# A minibinder for an ABC transporter permease

The binder covers a largely hydrophobic surface on an ABC transporter permease from Candidatus Rokubacteria bacterium. A helical stretch of the target presents leucine, valine and aromatic side chains, with a few polar and charged groups among them. Beside it lies a patch of aromatic rings carried by loops and another helix.

Target sequence: MTLLRHRTVGFLLAVAVLWGGWEAFIRLTAPGRIDPALARALGGGPVDVAVTLGFTPEEFHIRLFQTYGVVSGVRGTTVLMNRVRDEDVQRIARHYWVQRIAPR

The starting design, an 88-residue helical minibinder: EEERILRILEKLERVLRKAIRKMFKEFAKMPPGAYPELEEKLMEEMYEEIEKEVEEMPEEEREFFKALAIAPVKKLLEMAGFIFYILR

The predicted pose of the binder on its target:
Amino acid sequence: MTLLRHRTVGFLLAVAVLWGGWEAFIRLTAPGRIDPALARALGGGPVDVAVTLGFTPEEFHIRLFQTYGVVSGVRGTTVLMNRVRDEDVQRIARHYWVQRIAPR
Amino acid sequence: EEERILRILEKLERVLRKAIRKMFKEFAKMPPGAYPELEEKLMEEMYEEIEKEVEEMPEEEREFFKALAIAPVKKLLEMAGFIFYILR
């Protein structure tokens, strides 16, 4: 009983540490995906952006991005979006499979 | 009480271990472009597993357990997707 409780607590603690480390990692690396010129333009209202992925976007990815703004087109691995709000640019940047967010 | 808390934590451990097994099994078979959709698919499967676990629980504990289990499962799936992505 006591030994089992220790193992369960140890496992859950490990998951919590990994989760915290993951959140810190994402928050520290997400700004690097945002083009500096775009980063300076944030705060002035919705922006038009080009989001480059690590693969060719499919229907699933397009539907996901439609929750962040208006998807106006796709060019290769790049999704073109209009009227993306500041906080949504940050949310897009937190996806590990998003390589870069640039102004257009 | 302590016994109730331990029971809840053991159920959470079971759910998280099952999620871990699923992610190692499924991500290795799929290309990186499918990872975001696979994450959603596996999350749907884990919702079903969470519902199975709560059927054994008192009504008043069910919503608490769901809230407790959903977020860590989702984060484990994200981490797995990233790990497999950088290995490819």

Every structure and every verdict on binding here is computed, not measured. All changes are in the binder, and each round is compared with the baseline, the best design so far.

## Helices 1 and 3 along the target's helical stretch

Round 1. Briefly, what do L9V and P72N together do to binding?

Prediction: They impair it greatly. On helix 1, V9 keeps leucine's contact with target L12 and adds target T8. On helix 3, N72 still meets target W19, but binder A71 loses that ring. A polar amide may suit the tryptophan less well than proline does, though this round cannot separate the changes. Neither is kept.

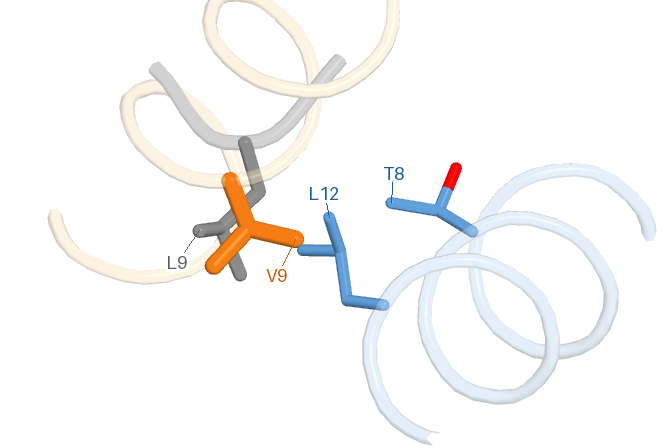
L9V beside target T8 and L12, with the old side chain gray, the new one orange and target residues blue. Only one of the repeated predictions is pictured each time, with dashes for its possible hydrogen bonds; a bond that most other predictions lack is treated as absent in the text.

Round 2. Is the E13I, L16F variant predicted to improve on the baseline?

Prediction: No, it is a large step backward. On helix 1, E13 hydrogen-bonds to target T8 and rests against T8 and F11. Isoleucine cannot make that bond and retains only F11. Binder F16 meets target F11 and V15 as leucine did, but binder L6, L12 and R17 lose contacts, while L9 and Y85 gain some. The missing bond, the bulkier ring or both could be responsible, and the baseline stands.

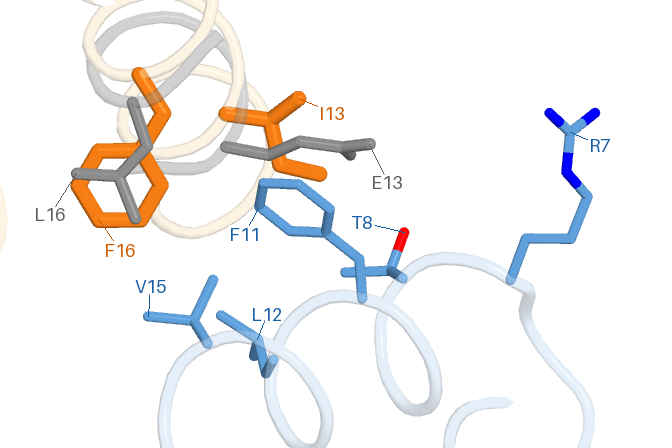
E13I and L16F with target R7, T8, F11, L12 and V15.

Round 3. What is the expected effect of K75L with Y85H?

Prediction: Binding is expected to diminish sharply. On helix 3, K75 lies against target W19 and forms a salt bridge with target E23. Leucine keeps W19 and reaches target W22, but has no charge for the bridge. Binder Y85 touches target Y96 and W97, whereas the smaller histidine touches only Y96. Either loss might matter, despite a new hydrogen bond from the backbone of binder G81 to Y96. Both changes are dropped.

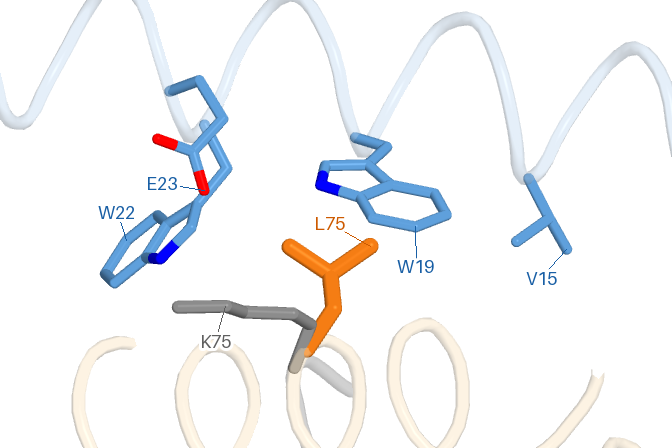
K75L with target V15, W19, W22 and E23.

## In and around the helical contact

Round 4. In short, how does I70A affect binding?

Prediction: It improves it. Neither residue at this helix 3 position holds a steady contact with the target. The differences appear on helix 1, where L6 moves from target R5 to H6 and binder E10 meets target T8. A smaller side chain may let the binder's helices settle differently, but no direct contact explains the gain. I70A joins the baseline.

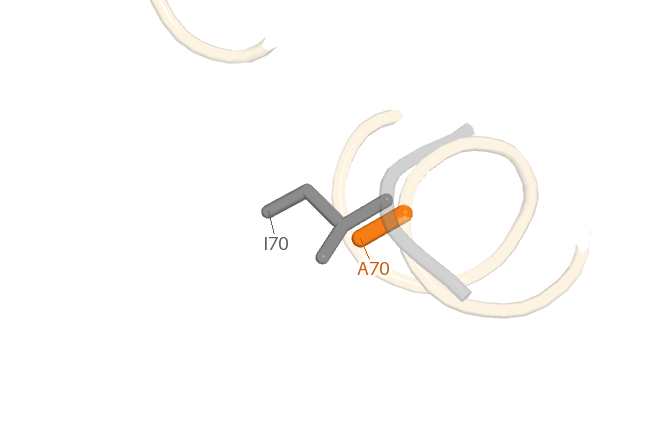
I70A, with no target residue near enough to draw.

Round 5. Would L68I be an improvement on the baseline?

Prediction: No, the two are roughly equal. Neither leucine nor isoleucine at this helix 3 position engages the target consistently. The change preserves size and hydrophobicity while moving a branch point, which probably leaves the binding face undisturbed. L68 stays.

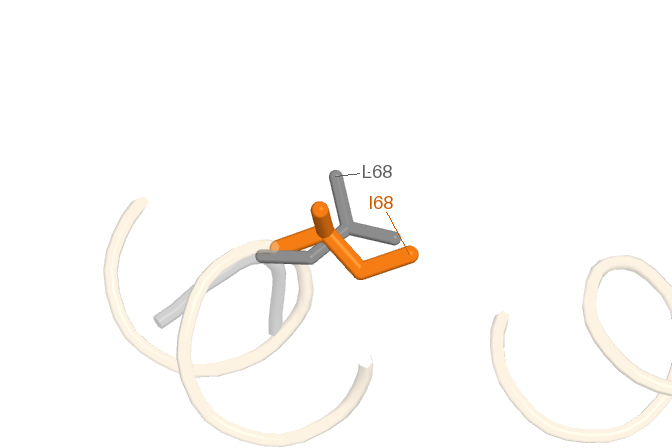
L68I, with no target residue within drawing range.

Round 6. What should be expected from E1H with L9A?

Prediction: Essentially no effect on binding. Binder position 1 has no lasting target contact as either residue. Alanine at position 9 only grazes target T8 and L12, whereas leucine sits against that L12, so this piece of hydrophobic packing seems to contribute little. Neither change is carried forward.

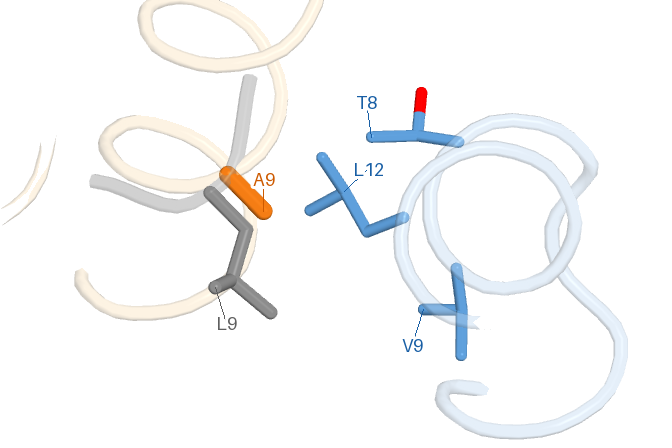
L9A with target T8, V9 and L12.

## Helix 2 and the aromatic patch

Round 7. Briefly, what does P36W do to binding?

Prediction: It impairs it severely. Binder P36 nestles among target F55, F60, H61 and W97. Tryptophan retains only F60 and W97, and binder E39 loses its hydrogen bond to target Y96. The compact proline ring seems to fit a space that a large, rigid indole cannot occupy in the same way. P36 remains.

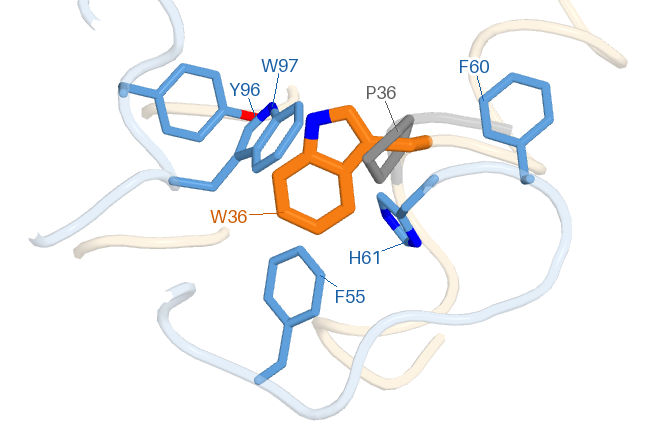
P36W among target F55, F60, H61, Y96 and W97.

Round 8. Is G33S predicted to do better than the baseline?

Prediction: Yes, it is an improvement. Binder G33 offers only a backbone hydrogen bond to target H61. Serine preserves it, touches target F55 and hydrogen-bonds to target E58. The gain plausibly comes from a small hydroxyl-bearing side chain reaching a carboxylate without displacing the backbone. The baseline now carries G33S and I70A.

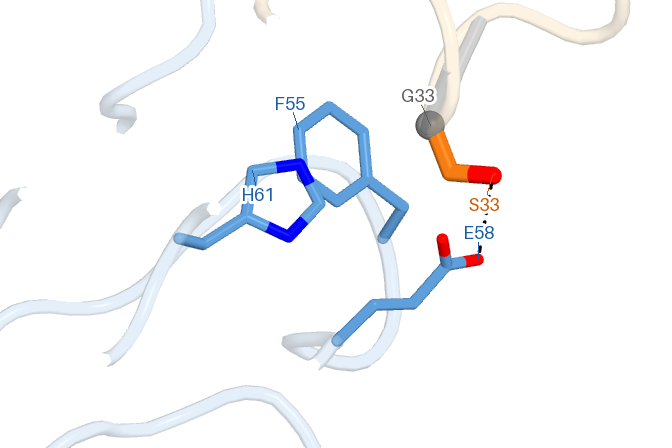
G33S with target F55, E58 and H61.

## Around target F11, W19 and W22

Round 9. What is the expected effect of L16R with E78R?

Prediction: Binding is expected to diminish greatly. In the baseline, binder L16 lies against target F11 and V15, and binder E78 both touches and hydrogen-bonds to target W22. The variant cannot be placed reliably on the target, so its contacts offer no explanation. Putting charge into a hydrophobic site and reversing the charge beside W22 are both possible causes. The pair is discarded.

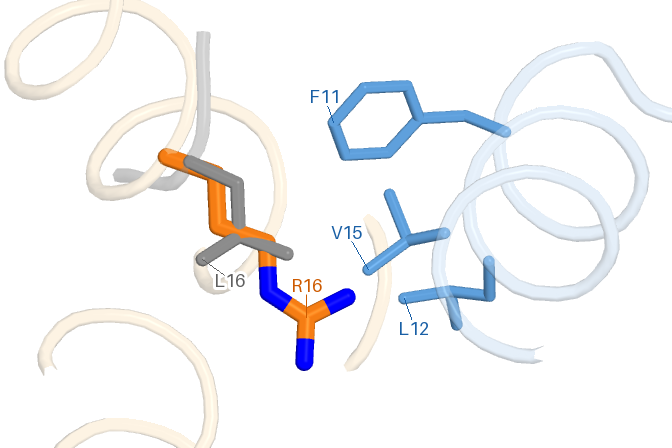
L16R with target F11, L12 and V15.

Round 10. How does P72W affect binding?

Prediction: It impairs it. Proline touches only target W19, while tryptophan also spreads over target L12, V15 and A16. Binder L76 and M79 gain contacts too. However, binder L16 loses target V15, binder A71 loses target W19, and binder E78 loses its hydrogen bond to target W22. The large ring appears to make its contacts at its neighbours' expense, and P72 is retained.

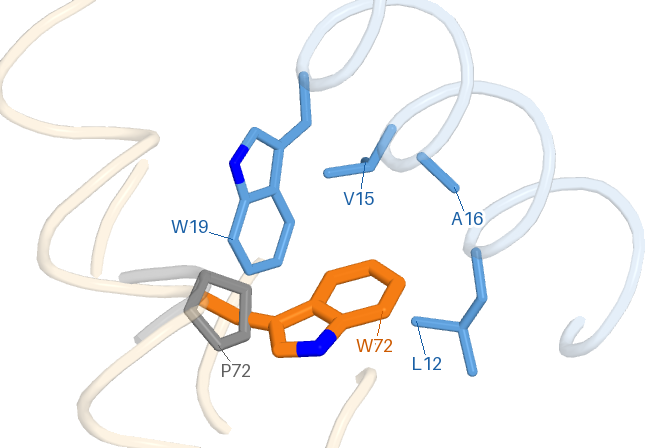
P72W with target L12, V15, A16 and W19.

## Side chains in and around the T8 and F60 sites of the target

Round 11. Does the E13N, E37D variant improve on the baseline?

Prediction: No, it falls far behind. In the present baseline, binder E13 forms a salt bridge with target R7 as well as bonding to T8 and touching T8 and F11. The shorter, neutral asparagine keeps only F11. On helix 2, D37 meets target F60 as glutamate did. The contacts point toward position 13, although the changes are not separated. Neither is adopted.

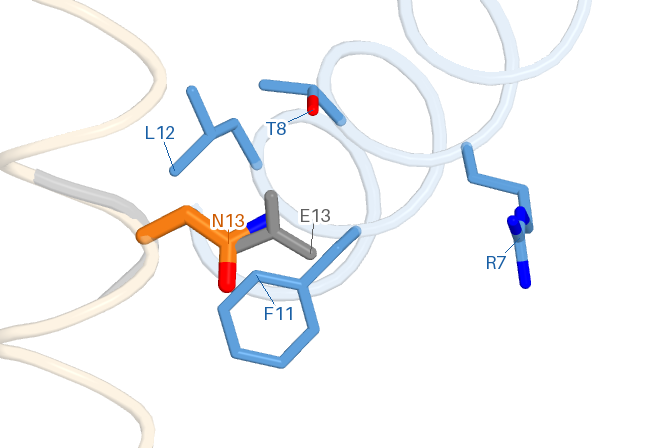
E13N with target R7, T8, F11 and L12.

Round 12. What effect is E59P expected to have?

Prediction: None of note. This helix 3 position has no steady partner on the target before or after. The salt bridge from binder E13 to target R7 disappears without evident cost, suggesting that it is not the main contribution of E13. The baseline is unchanged.

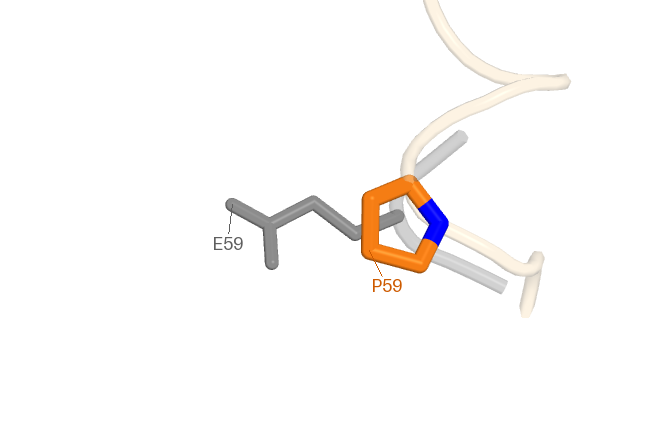
E59P, with no target residue close enough to show.

Round 13. Briefly, what does E40H do to binding?

Prediction: It makes no appreciable difference. Both glutamate and histidine lean on target F60 from helix 2. Either a run of methylene groups or an imidazole can lie against a phenyl ring, so this contact seems not to depend on a negative charge. E40 stays.

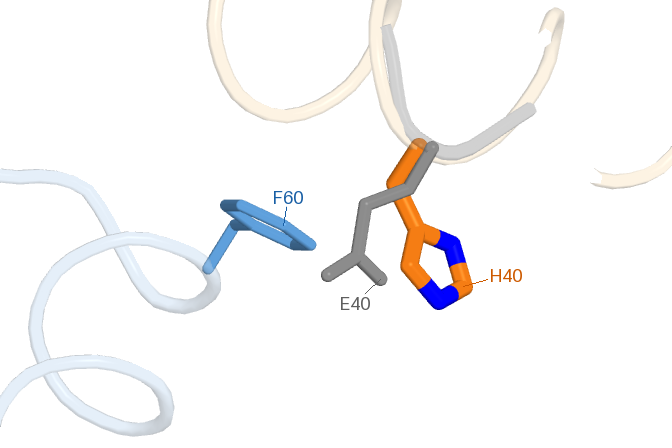
E40H beside target F60.

Round 14. Is L9S predicted to be an improvement?

Prediction: No, it is about level with the baseline and is not kept. Serine only brushes target T8 and L12, giving up leucine's firmer contact with the latter, while binder E10 picks up target L4. Since both alanine and serine are tolerated here, P72N becomes the likelier cause of the loss in round 1, though valine is never tested alone.

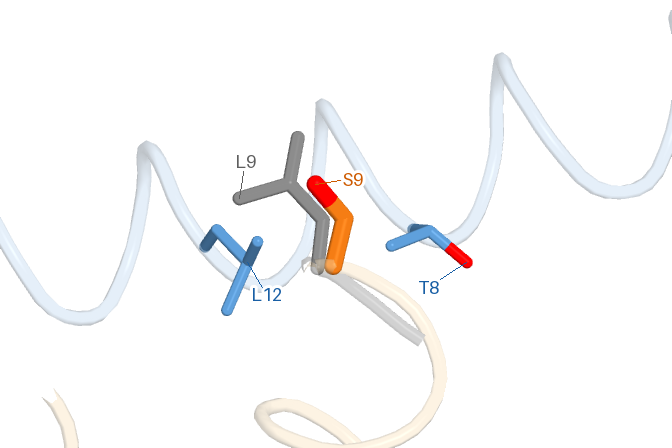
L9S with target T8 and L12.

Round 15. What is the expected effect of E13I by itself?

Prediction: Binding is expected to diminish greatly. Isoleucine touches target T8, F11 and L12, but loses the hydrogen bond to T8 and the salt bridge with target R7. Binder R17 no longer sits close to the like charge of R7, yet that does not rescue the design. Since round 12 sheds the bridge harmlessly, the T8 bond is the likelier need, and it is missing from rounds 2 and 11 as well. E13 remains.

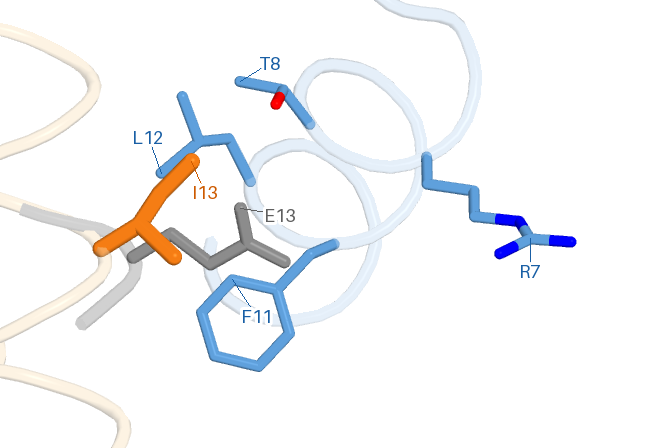
E13I with target R7, T8, F11 and L12.

## Aromatic contacts across the interface

Round 16. In short, how do L16W and P36Q affect binding?

Prediction: They impair it. Binder W16 keeps target F11 and V15 and adds target L12. Binder Q36 keeps all of proline's aromatic partners and hydrogen-bonds to target H61 and Y96. Meanwhile, binder S33 gains packing against target E58 but loses its backbone bond to H61, and binder E13 loses its salt bridge. The larger side chains may disturb the existing fit, but neither can be singled out. Both are dropped.

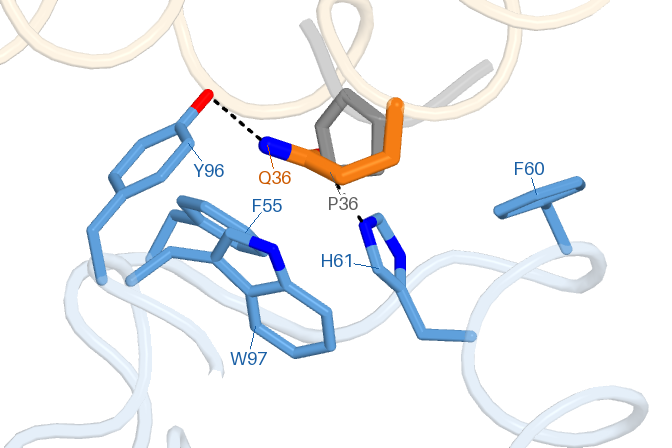
P36Q among target F55, F60, H61, Y96 and W97.

Round 17. Would R17K outdo the baseline?

Prediction: No, they are roughly equal. Lysine preserves this helix 1 contact with target F11 and avoids arginine's close approach to the positive charge of target R7. That repulsion is presumably minor, perhaps because water screens it. R17 is retained.

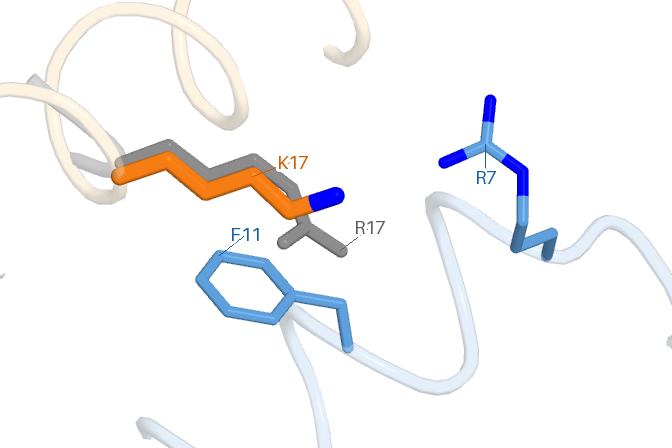
R17K with target R7 and F11.

Round 18. What should be expected from K75A with M79I?

Prediction: The pair is expected to enhance binding. On helix 3, A75 still touches target W19 but gives up the salt bridge with target E23, while I79 meets target L18 and W22 as methionine did. Shorter, less flexible side chains may be easier to settle against this surface, but no new contact explains the gain, and neither change can take sole credit. The bridge appears dispensable, so the loss in round 3 may instead reflect Y85H or the shape of leucine. Both changes join the baseline.

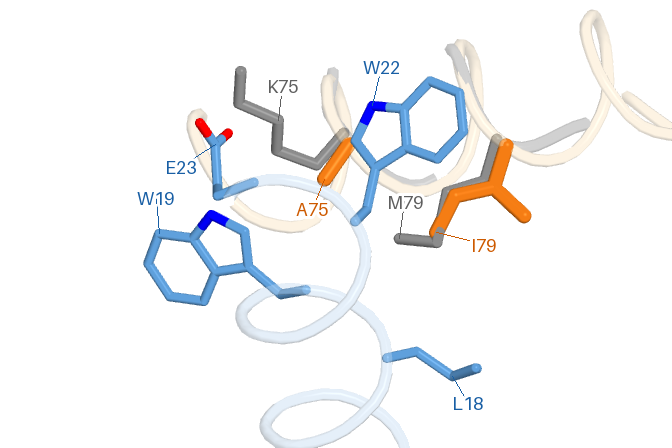
K75A and M79I with target L18, W19, W22 and E23.

Round 19. Briefly, what does E78Q do to binding?

Prediction: It leaves it about the same. Like glutamate, glutamine on helix 3 rests against target W22 and hydrogen-bonds to it. An amide oxygen can accept a bond from an indole just as a carboxylate can, so the charge seems unnecessary. E78 stays.

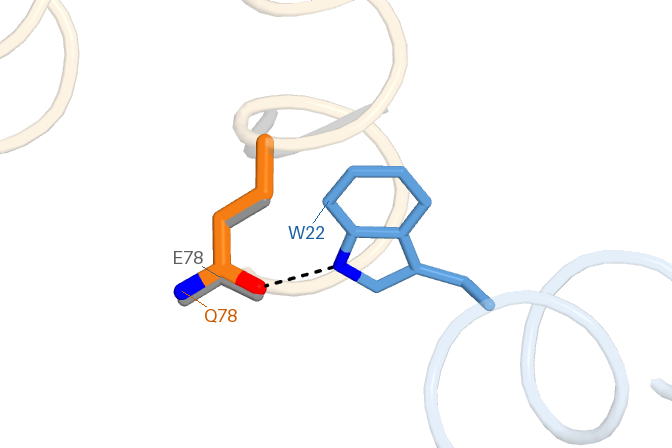
E78Q beside target W22.

## The whole interface

The best design carries G33S, I70A, K75A and M79I. It is predicted to bind far better than the starting design, and its interface is modelled with confidence.

Its sequence: EEERILRILEKLERVLRKAIRKMFKEFAKMPPSAYPELEEKLMEEMYEEIEKEVEEMPEEEREFFKALAAAPVKALLEIAGFIFYILR

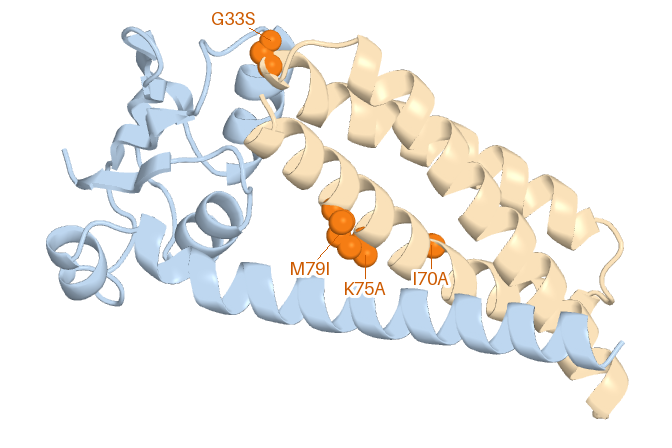
The final complex, with the target pale blue, the binder pale orange and the side chains that differ from the start as orange spheres.

On binder helix 1, the predictions favor glutamate at 13, hydrogen-bonded to target T8, and leucine at 16 against target F11 and V15. The case for leucine is less direct, because its replacements all come with another change. Binder position 9 tolerates small residues, and 17 accepts lysine.

On helix 2, they favor serine at 33, bonded to target E58 and H61, and a compact proline at 36 among target F55, F60, H61 and W97. Binder position 40 can meet F60 with either glutamate or histidine.

On helix 3, they favor alanine at 70, away from direct contact, and modest nonpolar side chains facing target L18, W19 and W22: proline at 72, and alanine at 75 paired with isoleucine at 79. Either glutamate or glutamine supplies the hydrogen bond at 78. Binder F82 and Y85 provide aromatic contacts around target Y96, though neither is tested alone.

The predictions argue against removing the polar contact at binder position 13 and against placing tryptophan at 36 or 72. Extra contacts appear to be a poor bargain when making them displaces the packing and hydrogen bonds already in place.